Designing an antibody Fv against diphthamide biosynthesis protein 3

This site on diphthamide biosynthesis protein 3 poses a mixed chemical problem: prolines, cysteines and aromatic rings lie beside charged side chains and exposed backbone. A binder has to cover the nonpolar surface without leaving polar groups buried and unpaired. All structures and binding effects described here are computed, not measured.

Target sequence: MSTYDEIEIEDMTFEPENQMFTYPCPCGDRFQIYLDDMFEGEKVAVCPSCSLMIDVVFDKEDLAEYYEEAGIHPPEPIAAAA

Starting Fv: VH: QVQLQESGPGLVKPSETLSLTCTVSGGSISSGGQYWGWIRQPPGKGLEWIGSIVGSKMTSYNPSLKSRVTISVDTSKNQFSLKMNSMTAADTAVYYCARMDEIIISPPLLTTSVVFAYWGQGTLVTVSS VL: QSALTQPPSVSGAPGQRVAISCTGSSAILGDLNRLHWYQQLPRTAPKLLIYGLKRRASGVPDRFSGSQSGTSASLVITGLQPEDEADYFCQSIDPSIIMWVFGTGTKVTVL

Predicted complex (target, then binder):
């Protein structure tokens, strides 16, 4: 199943209160992906209204700042880049 | 206040390519998350969405036109453009550019959609030999 | 062919009430919160009139309102004025094919 596009994580909108990233969909709604799902390896954000998909481009190290912003801990410590 | 202005040729020969440009003033295209669209209206008839672009690269097109339409953005000139190949007499219409603004349709869950909030004044394109 | 159908014309005398229907498939009209209305005065660009089924755009008089009946939507103009003579279009999206759809249009004539 192919995705519509690739979007860098820094181009997504992070919502700390919902621990979720969003991005505008061509249908007028927004793609969604949860922070904890990304930590577990999920890279696909899905639009709830039209089911289009995008790949979110990130490394696991990128997630640390978002956990800090949301005021929560990741499921496991995130190592600094080796 | 955001304003949009279409520019391009008013006359196109059959089988040739239409190129239109929409110049945006009073706001920036490079501000992410806004949608930019093209709509046309044959004389005396209804409105037809041609296509739109969001985030300067995510395009969608009317399926009946998709094979011959390209929409692109030039952020350095604060413009977006329509290219439509293989024009015929049926393509004679007033062409509008528009900014499509996000609205919240399901608070508090923040389900959104977009509306055609700002329109250019339109430019007539006639396809004639 | 538009998937959103409107009557071609309606008319009324000044002060009267007119209503414009917008009908279509459940795929397009299943969520009327995505149903919007535009006014197009003669020889001008359309402008947003009603959005989200019932919400008036800025500067739109109270005599314009949106309503629903089942899966059908209506634009209602009460206290019809001569300046309301225009074309009116409903608009929604078919999310299954990502297609923005305008209704067939209705010409309102003030007698």
């Amino acid at each position: 199943m192919s995705t519509y596009d690739e979007i860098e994580i820094e181009d997504m909108t992070f919502e700390p209160e919902n621990q979720m990233f969003t991005y505008p969909c061509p249908c007028g709604d927004r793609f969604q992906i949860y922070l904890d799902d990304m930590f577990e390896g999920e890279k696909v954000a899905v639009c709830p209204s039209c089911s289009l998909m995008i790949d979110v481009v990130f490394d696991k190290e990128d997630l640390a700042e978002y956990y800090e912003e949301a005021g929560i801990h990741p499921p496991e410590p995130i190592a600094a880049a080796a | 206040q955001v304003q949009l202005q279409e520019s391009g040729p008013g006359l196109v020969k059959p089988s040739e390519t239409l190129s239109l440009t929409c110049t945006v003033s009073g706001g920036s295209i490079s501000s992410g998350g806004q949608y930019w669209g093209w709509i046309r209206q044959p004389p005396g008839k209804g409105l037809e969405w041609i296509g739109s672009i969001v985030g300067s690269k995510m395009t969608s097109y009317n399926p009946s036109l998709k094979s011959r339409v390209t929409i692109s953005v030039d952020t350095s000139k604060n413009q977006f453009s329509l290219k439509m190949n293989s024009m015929t007499a049926a393509d004679t219409a007033v062409y509008y550019c528009a900014r499509m603004d996000e609205i919240i349709i399901s608070p508090p869950l923040l389900t959104t959609s977009v509306v055609f909030a700002y329109w250019g004044q339109g430019t007539l394109v006639t396809v004639s030999s | 062919q538009s998937a959103l159908t409107q009557p071609p014309s309606v008319s009324g005398a000044p002060g009267q009430r007119v209503a414009i229907s917008c009908t279509g498939s459940s795929a397009i009209l299943g969520d009327l919160n995505r149903l919007h209305w535009y006014q197009q005065l003669p020889r001008t660009a359309p402008k947003l009139l009603i959005y989200g089924l019932k919400r008036r755009a800025s500067g739109v008089p109270d005599r314009f309102s949106g309503s629903q009946s089942g899966t059908s939507a209506s634009l209602v103009i009460t206290g019809l004025q001569p300046e309301d003579e225009a074309d009116y279009f409903c608009q929604s999206i078919d999310p299954s094919i990502i297609m923005w759809v305008f209704g067939t249009g209705t010409k309102v004539t003030v007698l």

Residues are numbered sequentially along each chain, not by an antibody scheme. Heavy-chain and light-chain residues belong to the binder. Each round modifies the running best, initially the starting Fv, and is compared with it.

Round 1 combines heavy-chain p.Lys57Arg, p.Thr112Ile and p.Ser113Asp, and the result is a poorer predicted binder. In CDR-H2, arginine keeps lysine's salt bridge to target Asp5 and hydrogen bond to the Glu6 backbone. In CDR-H3, both replaced residues lose hydrogen bonds to the backbone of target Gly28, although Ile112 adds packing on target Asp29 and Arg30. The lost bonds may be the cost, but the replacements are not separated. None is kept.

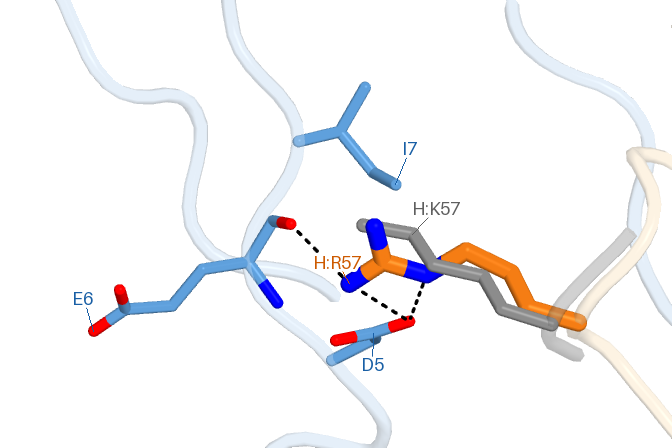
Heavy-chain p.Lys57Arg beside target Asp5, Glu6 and Ile7, with the old side chain gray, the new one orange and the target's residues blue. These views use one predicted model apiece and draw its polar contacts as dashes; the discussion ignores those that don't recur across predictions.

Round 2 makes heavy-chain p.Gly55Asn and p.Met58Leu, both in CDR-H2. The design is predicted to bind far better and becomes the running best. Gly55 only grazes target Tyr23, whereas asparagine rests against Tyr23 and Pro24. Leu58 keeps methionine's contacts with target Tyr4, Tyr23, Pro26 and Phe31 and adds Asp5. A new side chain at one position and a less flexible hydrophobe at the other plausibly improve the fit, though their shares are unknown.

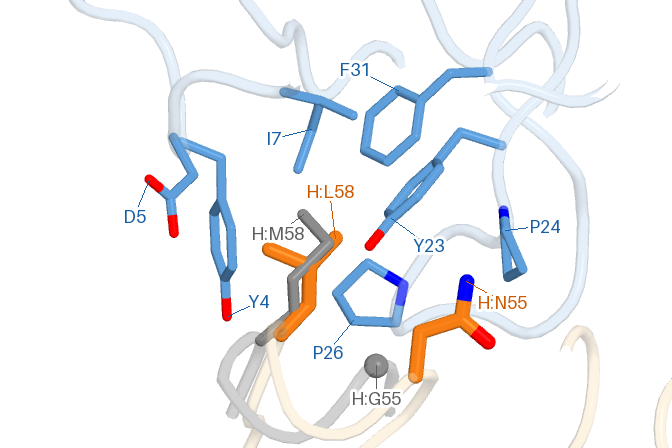
Heavy-chain p.Met58Leu and p.Gly55Asn with target Tyr4, Asp5, Tyr23, Pro24, Pro26 and Phe31.

In round 3, heavy-chain p.Ser60Ala and p.Ser113Asp with light-chain p.Trp100Tyr give a predicted gain, and all three are carried forward. The heavy-chain positions make only marginal contact before and after. In CDR-L3, tryptophan lies against target Cys27 and Gly28; tyrosine keeps the Cys27 contact and hydrogen bonds to the backbone of Pro26, Cys27 and Gly28. Its hydroxyl seems well suited to this exposed loop, but the gain belongs to the set.

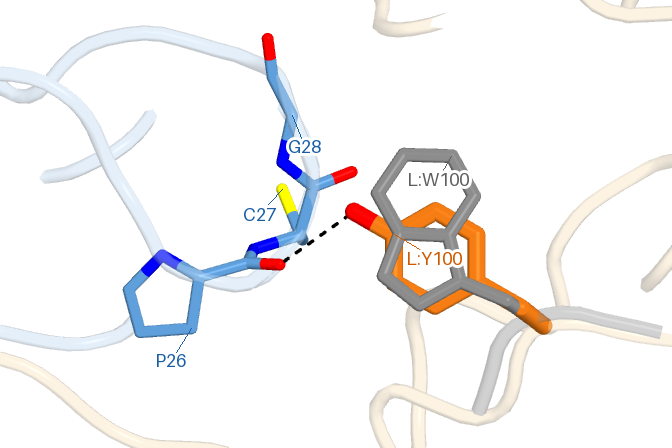
Light-chain p.Trp100Tyr with target Pro26, Cys27 and Gly28.

Round 4 tries heavy-chain p.Gly33Ala and p.Val114Thr, which together rank worse and are dropped. Position 33 in CDR-H1 stays at the fringe of the interface, and Thr114 in CDR-H3 sits on target Gly28 as valine does. A hydroxyl may be unwelcome in place of a methyl there, but the contacts offer no clear explanation.

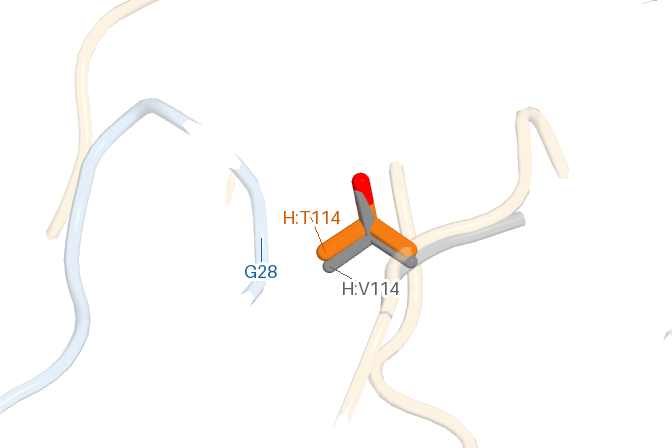
Heavy-chain p.Val114Thr beside target Gly28.

Round 5 pairs heavy-chain p.Val114Gln with light-chain p.Tyr100Ile. This design is expected to be a much weaker binder and is discarded. Gln114 adds a hydrogen bond to the backbone of target Gly28, but Ile100 makes no lasting contact with the target. Losing tyrosine's packing and backbone bonds is the likelier cause.

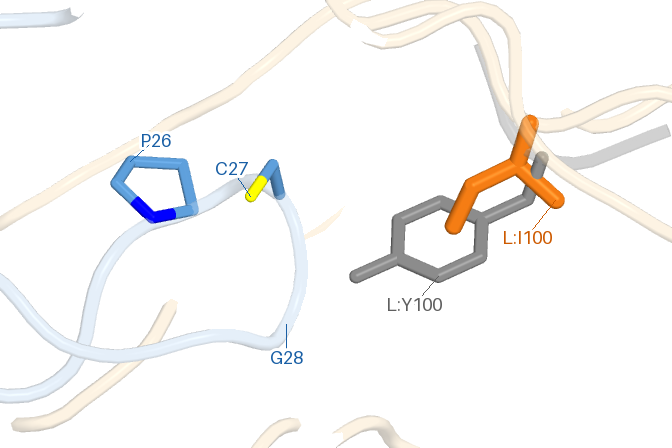
Light-chain p.Tyr100Ile with target Pro26, Cys27 and Gly28.

With heavy-chain p.Val54Leu alone, round 6 is predicted to bind worse, so valine stays. The longer CDR-H2 side chain extends its contact from target Pro24 to Cys25 and Pro26, while heavy-chain Leu58 loses target Phe31 and picks up Tyr4. The added bulk may shift this neighbor out of a better position.

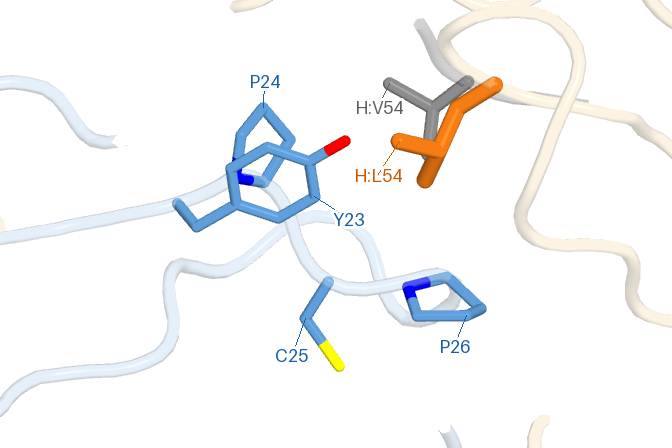
Heavy-chain p.Val54Leu with target Tyr23, Pro24, Cys25 and Pro26.

Round 7 makes light-chain p.Tyr100Val, a large predicted loss that is not kept. Like isoleucine, valine fails to engage the target loop from Pro26 to Gly28. This single replacement shows that tyrosine matters in the model, presumably because a short aliphatic side chain has neither its reach nor its hydroxyl.

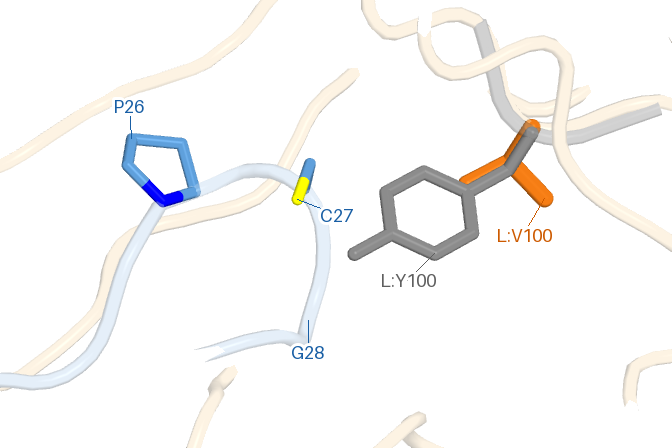
Light-chain p.Tyr100Val with target Pro26, Cys27 and Gly28.

Round 8 restores two starting residues through heavy-chain p.Asn55Gly and p.Ala60Ser. It ranks worse, so Asn55 and Ala60 remain. Glycine gives up the packing on target Tyr23, position 60 stays marginal, and light-chain Tyr100 loses its packing on target Cys27. This is consistent with a useful Asn55, without isolating it.

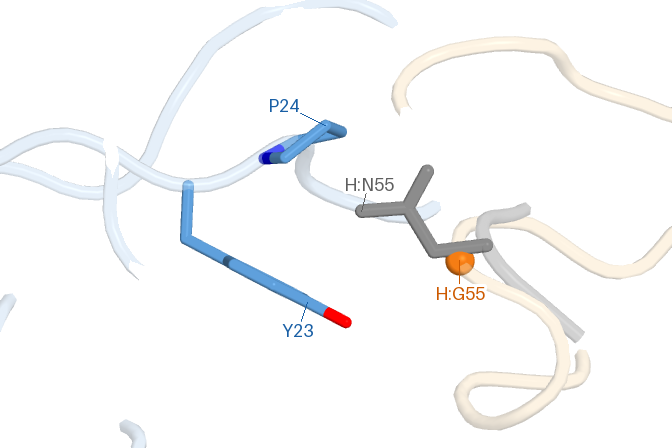
Heavy-chain p.Asn55Gly with target Tyr23 and Pro24.

Round 9 alters CDR-H3 with heavy-chain p.Glu102Val, p.Leu110Arg and p.Asp113Leu, yielding a poorer predicted binder that is set aside. Valine cannot form glutamate's salt bridge to target Arg30, Arg110 loses leucine's contact with target Glu15, and Leu113 makes no stable contact. Heavy-chain Thr112 also loses its hydrogen bonds to target Gly28 and Asp29, suggesting that the loop as a whole is less well seated.

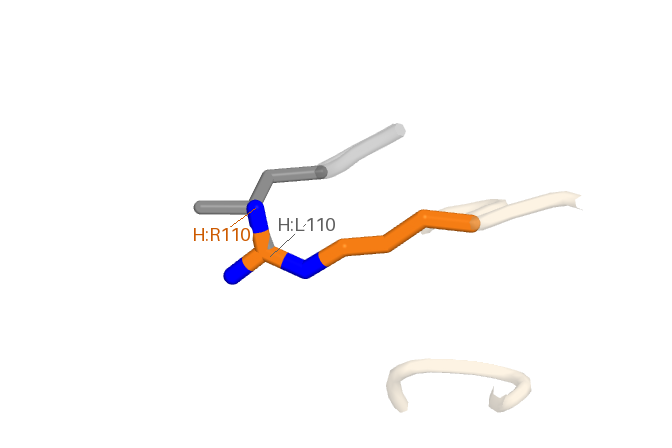
Heavy-chain p.Leu110Arg, with the old binder laid onto the new pose and no target residue close enough to be drawn.

In round 10, light-chain p.Pro95Leu is expected to give a stronger binder, and it joins the running best. Proline at this CDR-L3 position touches target Cys50; leucine spreads over Cys27, Ser49 and Cys50. Covering more of the cysteine-rich surface with a hydrophobic side chain apparently outweighs a lost hydrogen bond from light-chain Arg34 to the target Cys27 backbone.

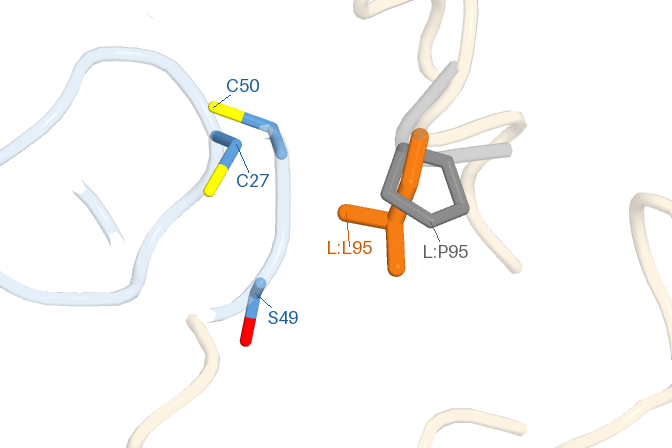
Light-chain p.Pro95Leu with target Cys27, Ser49 and Cys50.

Round 11 introduces heavy-chain p.Ala60Tyr, which ranks worse and is dropped. The ring presses on target Tyr4 and Pro26, which alanine only brushes. However, heavy-chain Leu58 loses target Phe31 and light-chain Leu95 loses target Cys50. As at position 54, extra bulk seems to come at the expense of existing contacts.

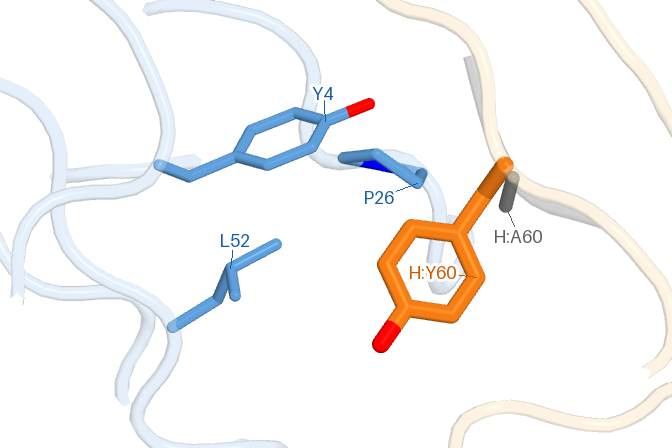
Heavy-chain p.Ala60Tyr with target Tyr4, Pro26 and Leu52.

Round 12 combines heavy-chain p.Tyr35Ser, p.Leu58Lys and p.Thr59Ile. Predicted binding is far worse, and none is retained. In CDR-H1, serine loses all of tyrosine's packing on target Pro24, Cys25, Pro26 and Gly28, along with its bond to the Cys25 backbone. Lys58 leaves target Tyr23, Pro26 and Phe31 and pairs with Asp5, while heavy-chain Lys57 loses that salt bridge. Ile59 lacks the backbone hydrogen bond to target Tyr4. Any of these could contribute.

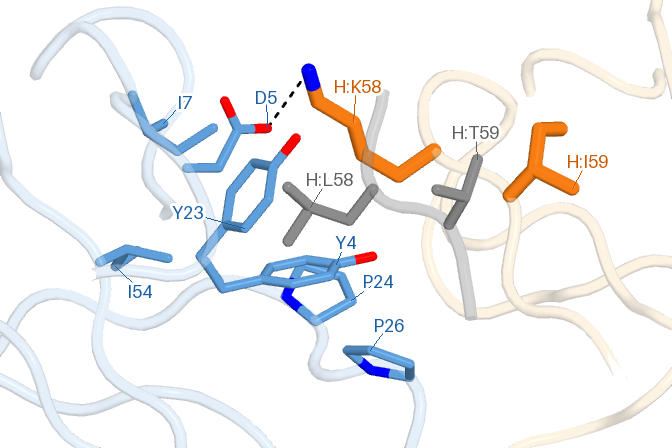
Heavy-chain p.Leu58Lys and p.Thr59Ile with target Tyr4, Asp5, Ile7, Tyr23, Pro24 and Pro26.

Round 13 brings together heavy-chain p.Leu58His and p.Thr59Leu with light-chain p.Tyr100Phe. The outcome is a much poorer predicted binder, also discarded. His58 hydrogen bonds to target Asp5 and Tyr23 but no longer covers Pro26 or Phe31. Leu59 preserves the backbone bond to target Tyr4. Phe100, lacking the hydroxyl, loses the bonds to target Pro26 and Cys27 and only skims them. Positions 58 and 100 are both plausible causes.

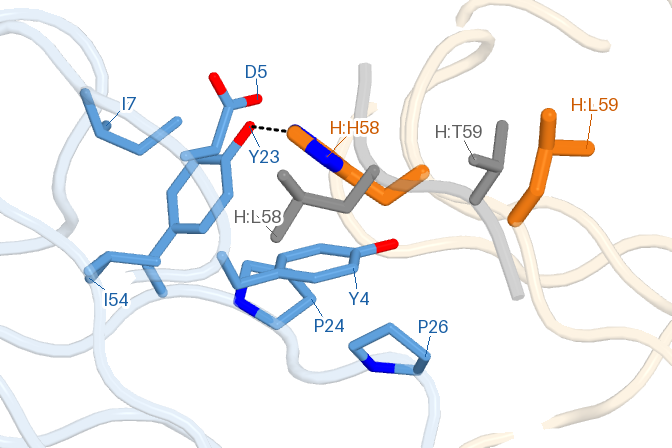
Heavy-chain p.Leu58His and p.Thr59Leu with target Tyr4, Asp5, Ile7, Tyr23, Pro24 and Pro26.

In round 14, heavy-chain p.Lys57Arg and p.Leu110Ile leave predicted binding about the same, and the running best stands. Arg57 retains the salt bridge to target Asp5 and the packing on Ile7, adding a bond to the Glu6 backbone. Position 110 is peripheral with either residue. Both replacements preserve the side chain's character, which may explain the tie.

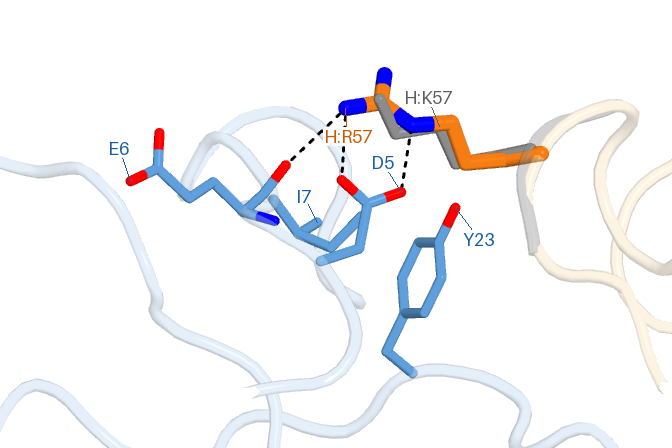
Heavy-chain p.Lys57Arg with target Asp5, Glu6, Ile7 and Tyr23.

Round 15 tests heavy-chain p.Leu58Lys with p.Ala60Val; the pair ranks far worse and is not kept. Val60 gains contact with target Pro26, but Lys58 again trades the hydrophobic patch for target Asp5, and heavy-chain Lys57 loses Asp5 and Ile7. The adjacent lysines appear to compete for one carboxylate, so the pair gains no salt bridge while giving up packing.

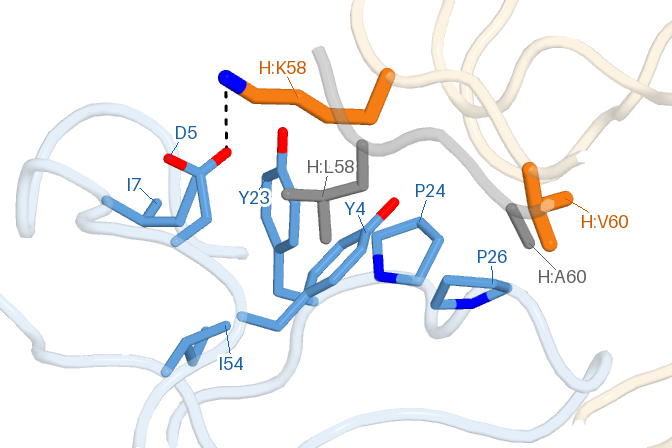
Heavy-chain p.Leu58Lys and p.Ala60Val with target Tyr4, Asp5, Ile7, Tyr23, Pro24 and Pro26.

Round 16 makes only heavy-chain p.Leu58Val and is predicted to bind far worse, so leucine stays. Valine touches target Tyr4, Tyr23 and Pro26 but loses Asp5 and Phe31. Hydrophobicity alone seems insufficient here. Reaching target Phe31 may be important, since lysine and histidine also miss it, but the starting methionine makes that contact too, so shape may count as well.

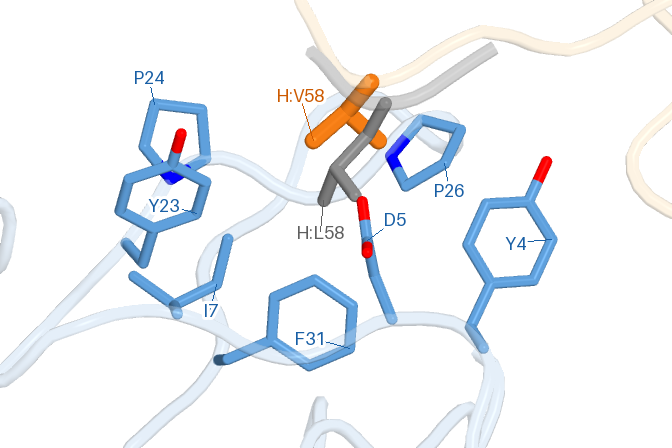
Heavy-chain p.Leu58Val with target Tyr4, Asp5, Tyr23, Pro26 and Phe31.

Round 17 takes heavy-chain p.Lys57Arg by itself. It ranks about level, and lysine is retained. Either cation pairs with target Asp5 and lies against Ile7, and arginine's extra bond to the Glu6 backbone brings no evident benefit. This suggests that the predicted loss in round 1 comes from the CDR-H3 replacements.

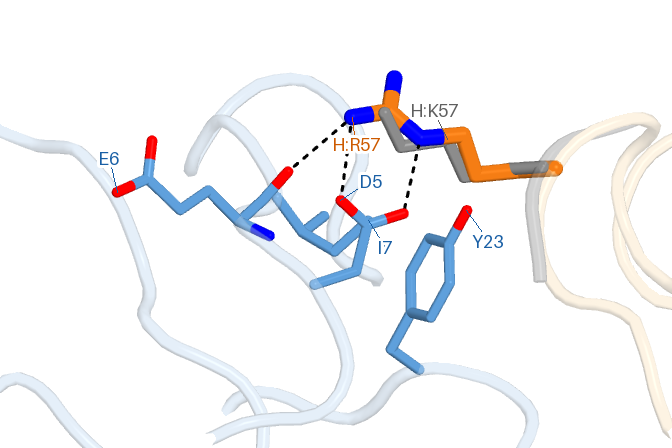
Heavy-chain p.Lys57Arg beside target Asp5, Glu6, Ile7 and Tyr23.

Round 18 makes light-chain p.Arg34Leu in CDR-L1, a predicted loss that is not adopted. Arginine hydrogen bonds to target Ser49, whereas leucine finds no consistent partner. The position probably needs a long, polar side chain to reach the target.

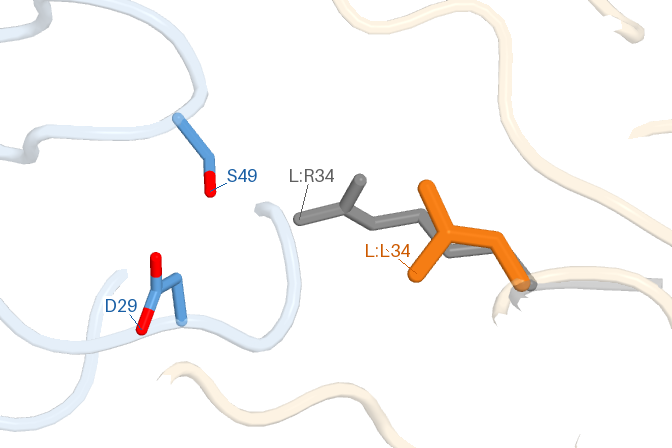
Light-chain p.Arg34Leu with target Asp29 and Ser49.

The overall best is the round 10 design, which is predicted to bind far better than the start and has a confidently modelled interface. It carries heavy-chain p.Gly55Asn, p.Met58Leu, p.Ser60Ala and p.Ser113Asp, and light-chain p.Pro95Leu and p.Trp100Tyr.

Final Fv: VH: QVQLQESGPGLVKPSETLSLTCTVSGGSISSGGQYWGWIRQPPGKGLEWIGSIVNSKLTAYNPSLKSRVTISVDTSKNQFSLKMNSMTAADTAVYYCARMDEIIISPPLLTTDVVFAYWGQGTLVTVSS VL: QSALTQPPSVSGAPGQRVAISCTGSSAILGDLNRLHWYQQLPRTAPKLLIYGLKRRASGVPDRFSGSQSGTSASLVITGLQPEDEADYFCQSIDLSIIMYVFGTGTKVTVL

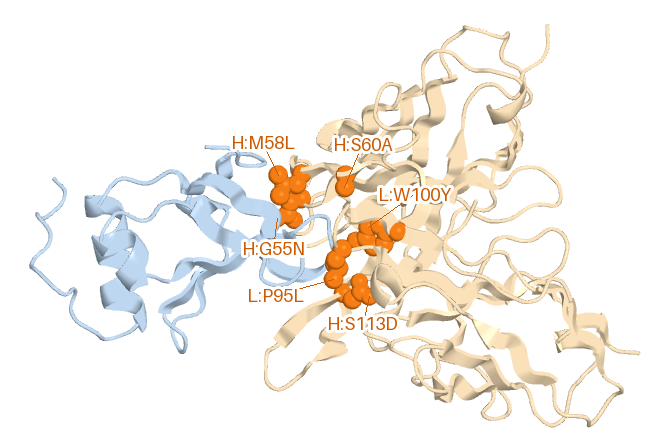
The whole final complex, with the target pale blue, the binder pale orange and side chains that differ from the start as orange spheres.

The predictions favor a binder that closely surrounds the target stretch from Tyr23 to Gly28. The best-supported choices are heavy-chain Leu58, against target Tyr23, Pro26 and Phe31, and light-chain Tyr100, whose ring and hydroxyl meet the backbone around target Cys27. Light-chain Leu95 adds hydrophobic cover over target Cys27 and Cys50, alongside light-chain Ile93 and Ile98, which are not varied. Heavy-chain Tyr35 and Asn55 also line this stretch, though they are tested only in combinations.

Around that core, the predictions favor lysine or arginine at heavy-chain 57 for target Asp5, and light-chain Arg34 for target Ser49. With less direct support, they favor keeping heavy-chain Glu102 for target Arg30 and heavy-chain Thr112 for the Gly28 backbone. They disfavor short or polar side chains at heavy-chain 58, small aliphatic ones at light-chain 100, and extra bulk at heavy-chain 54 or 60, where new contacts come with the loss of established ones.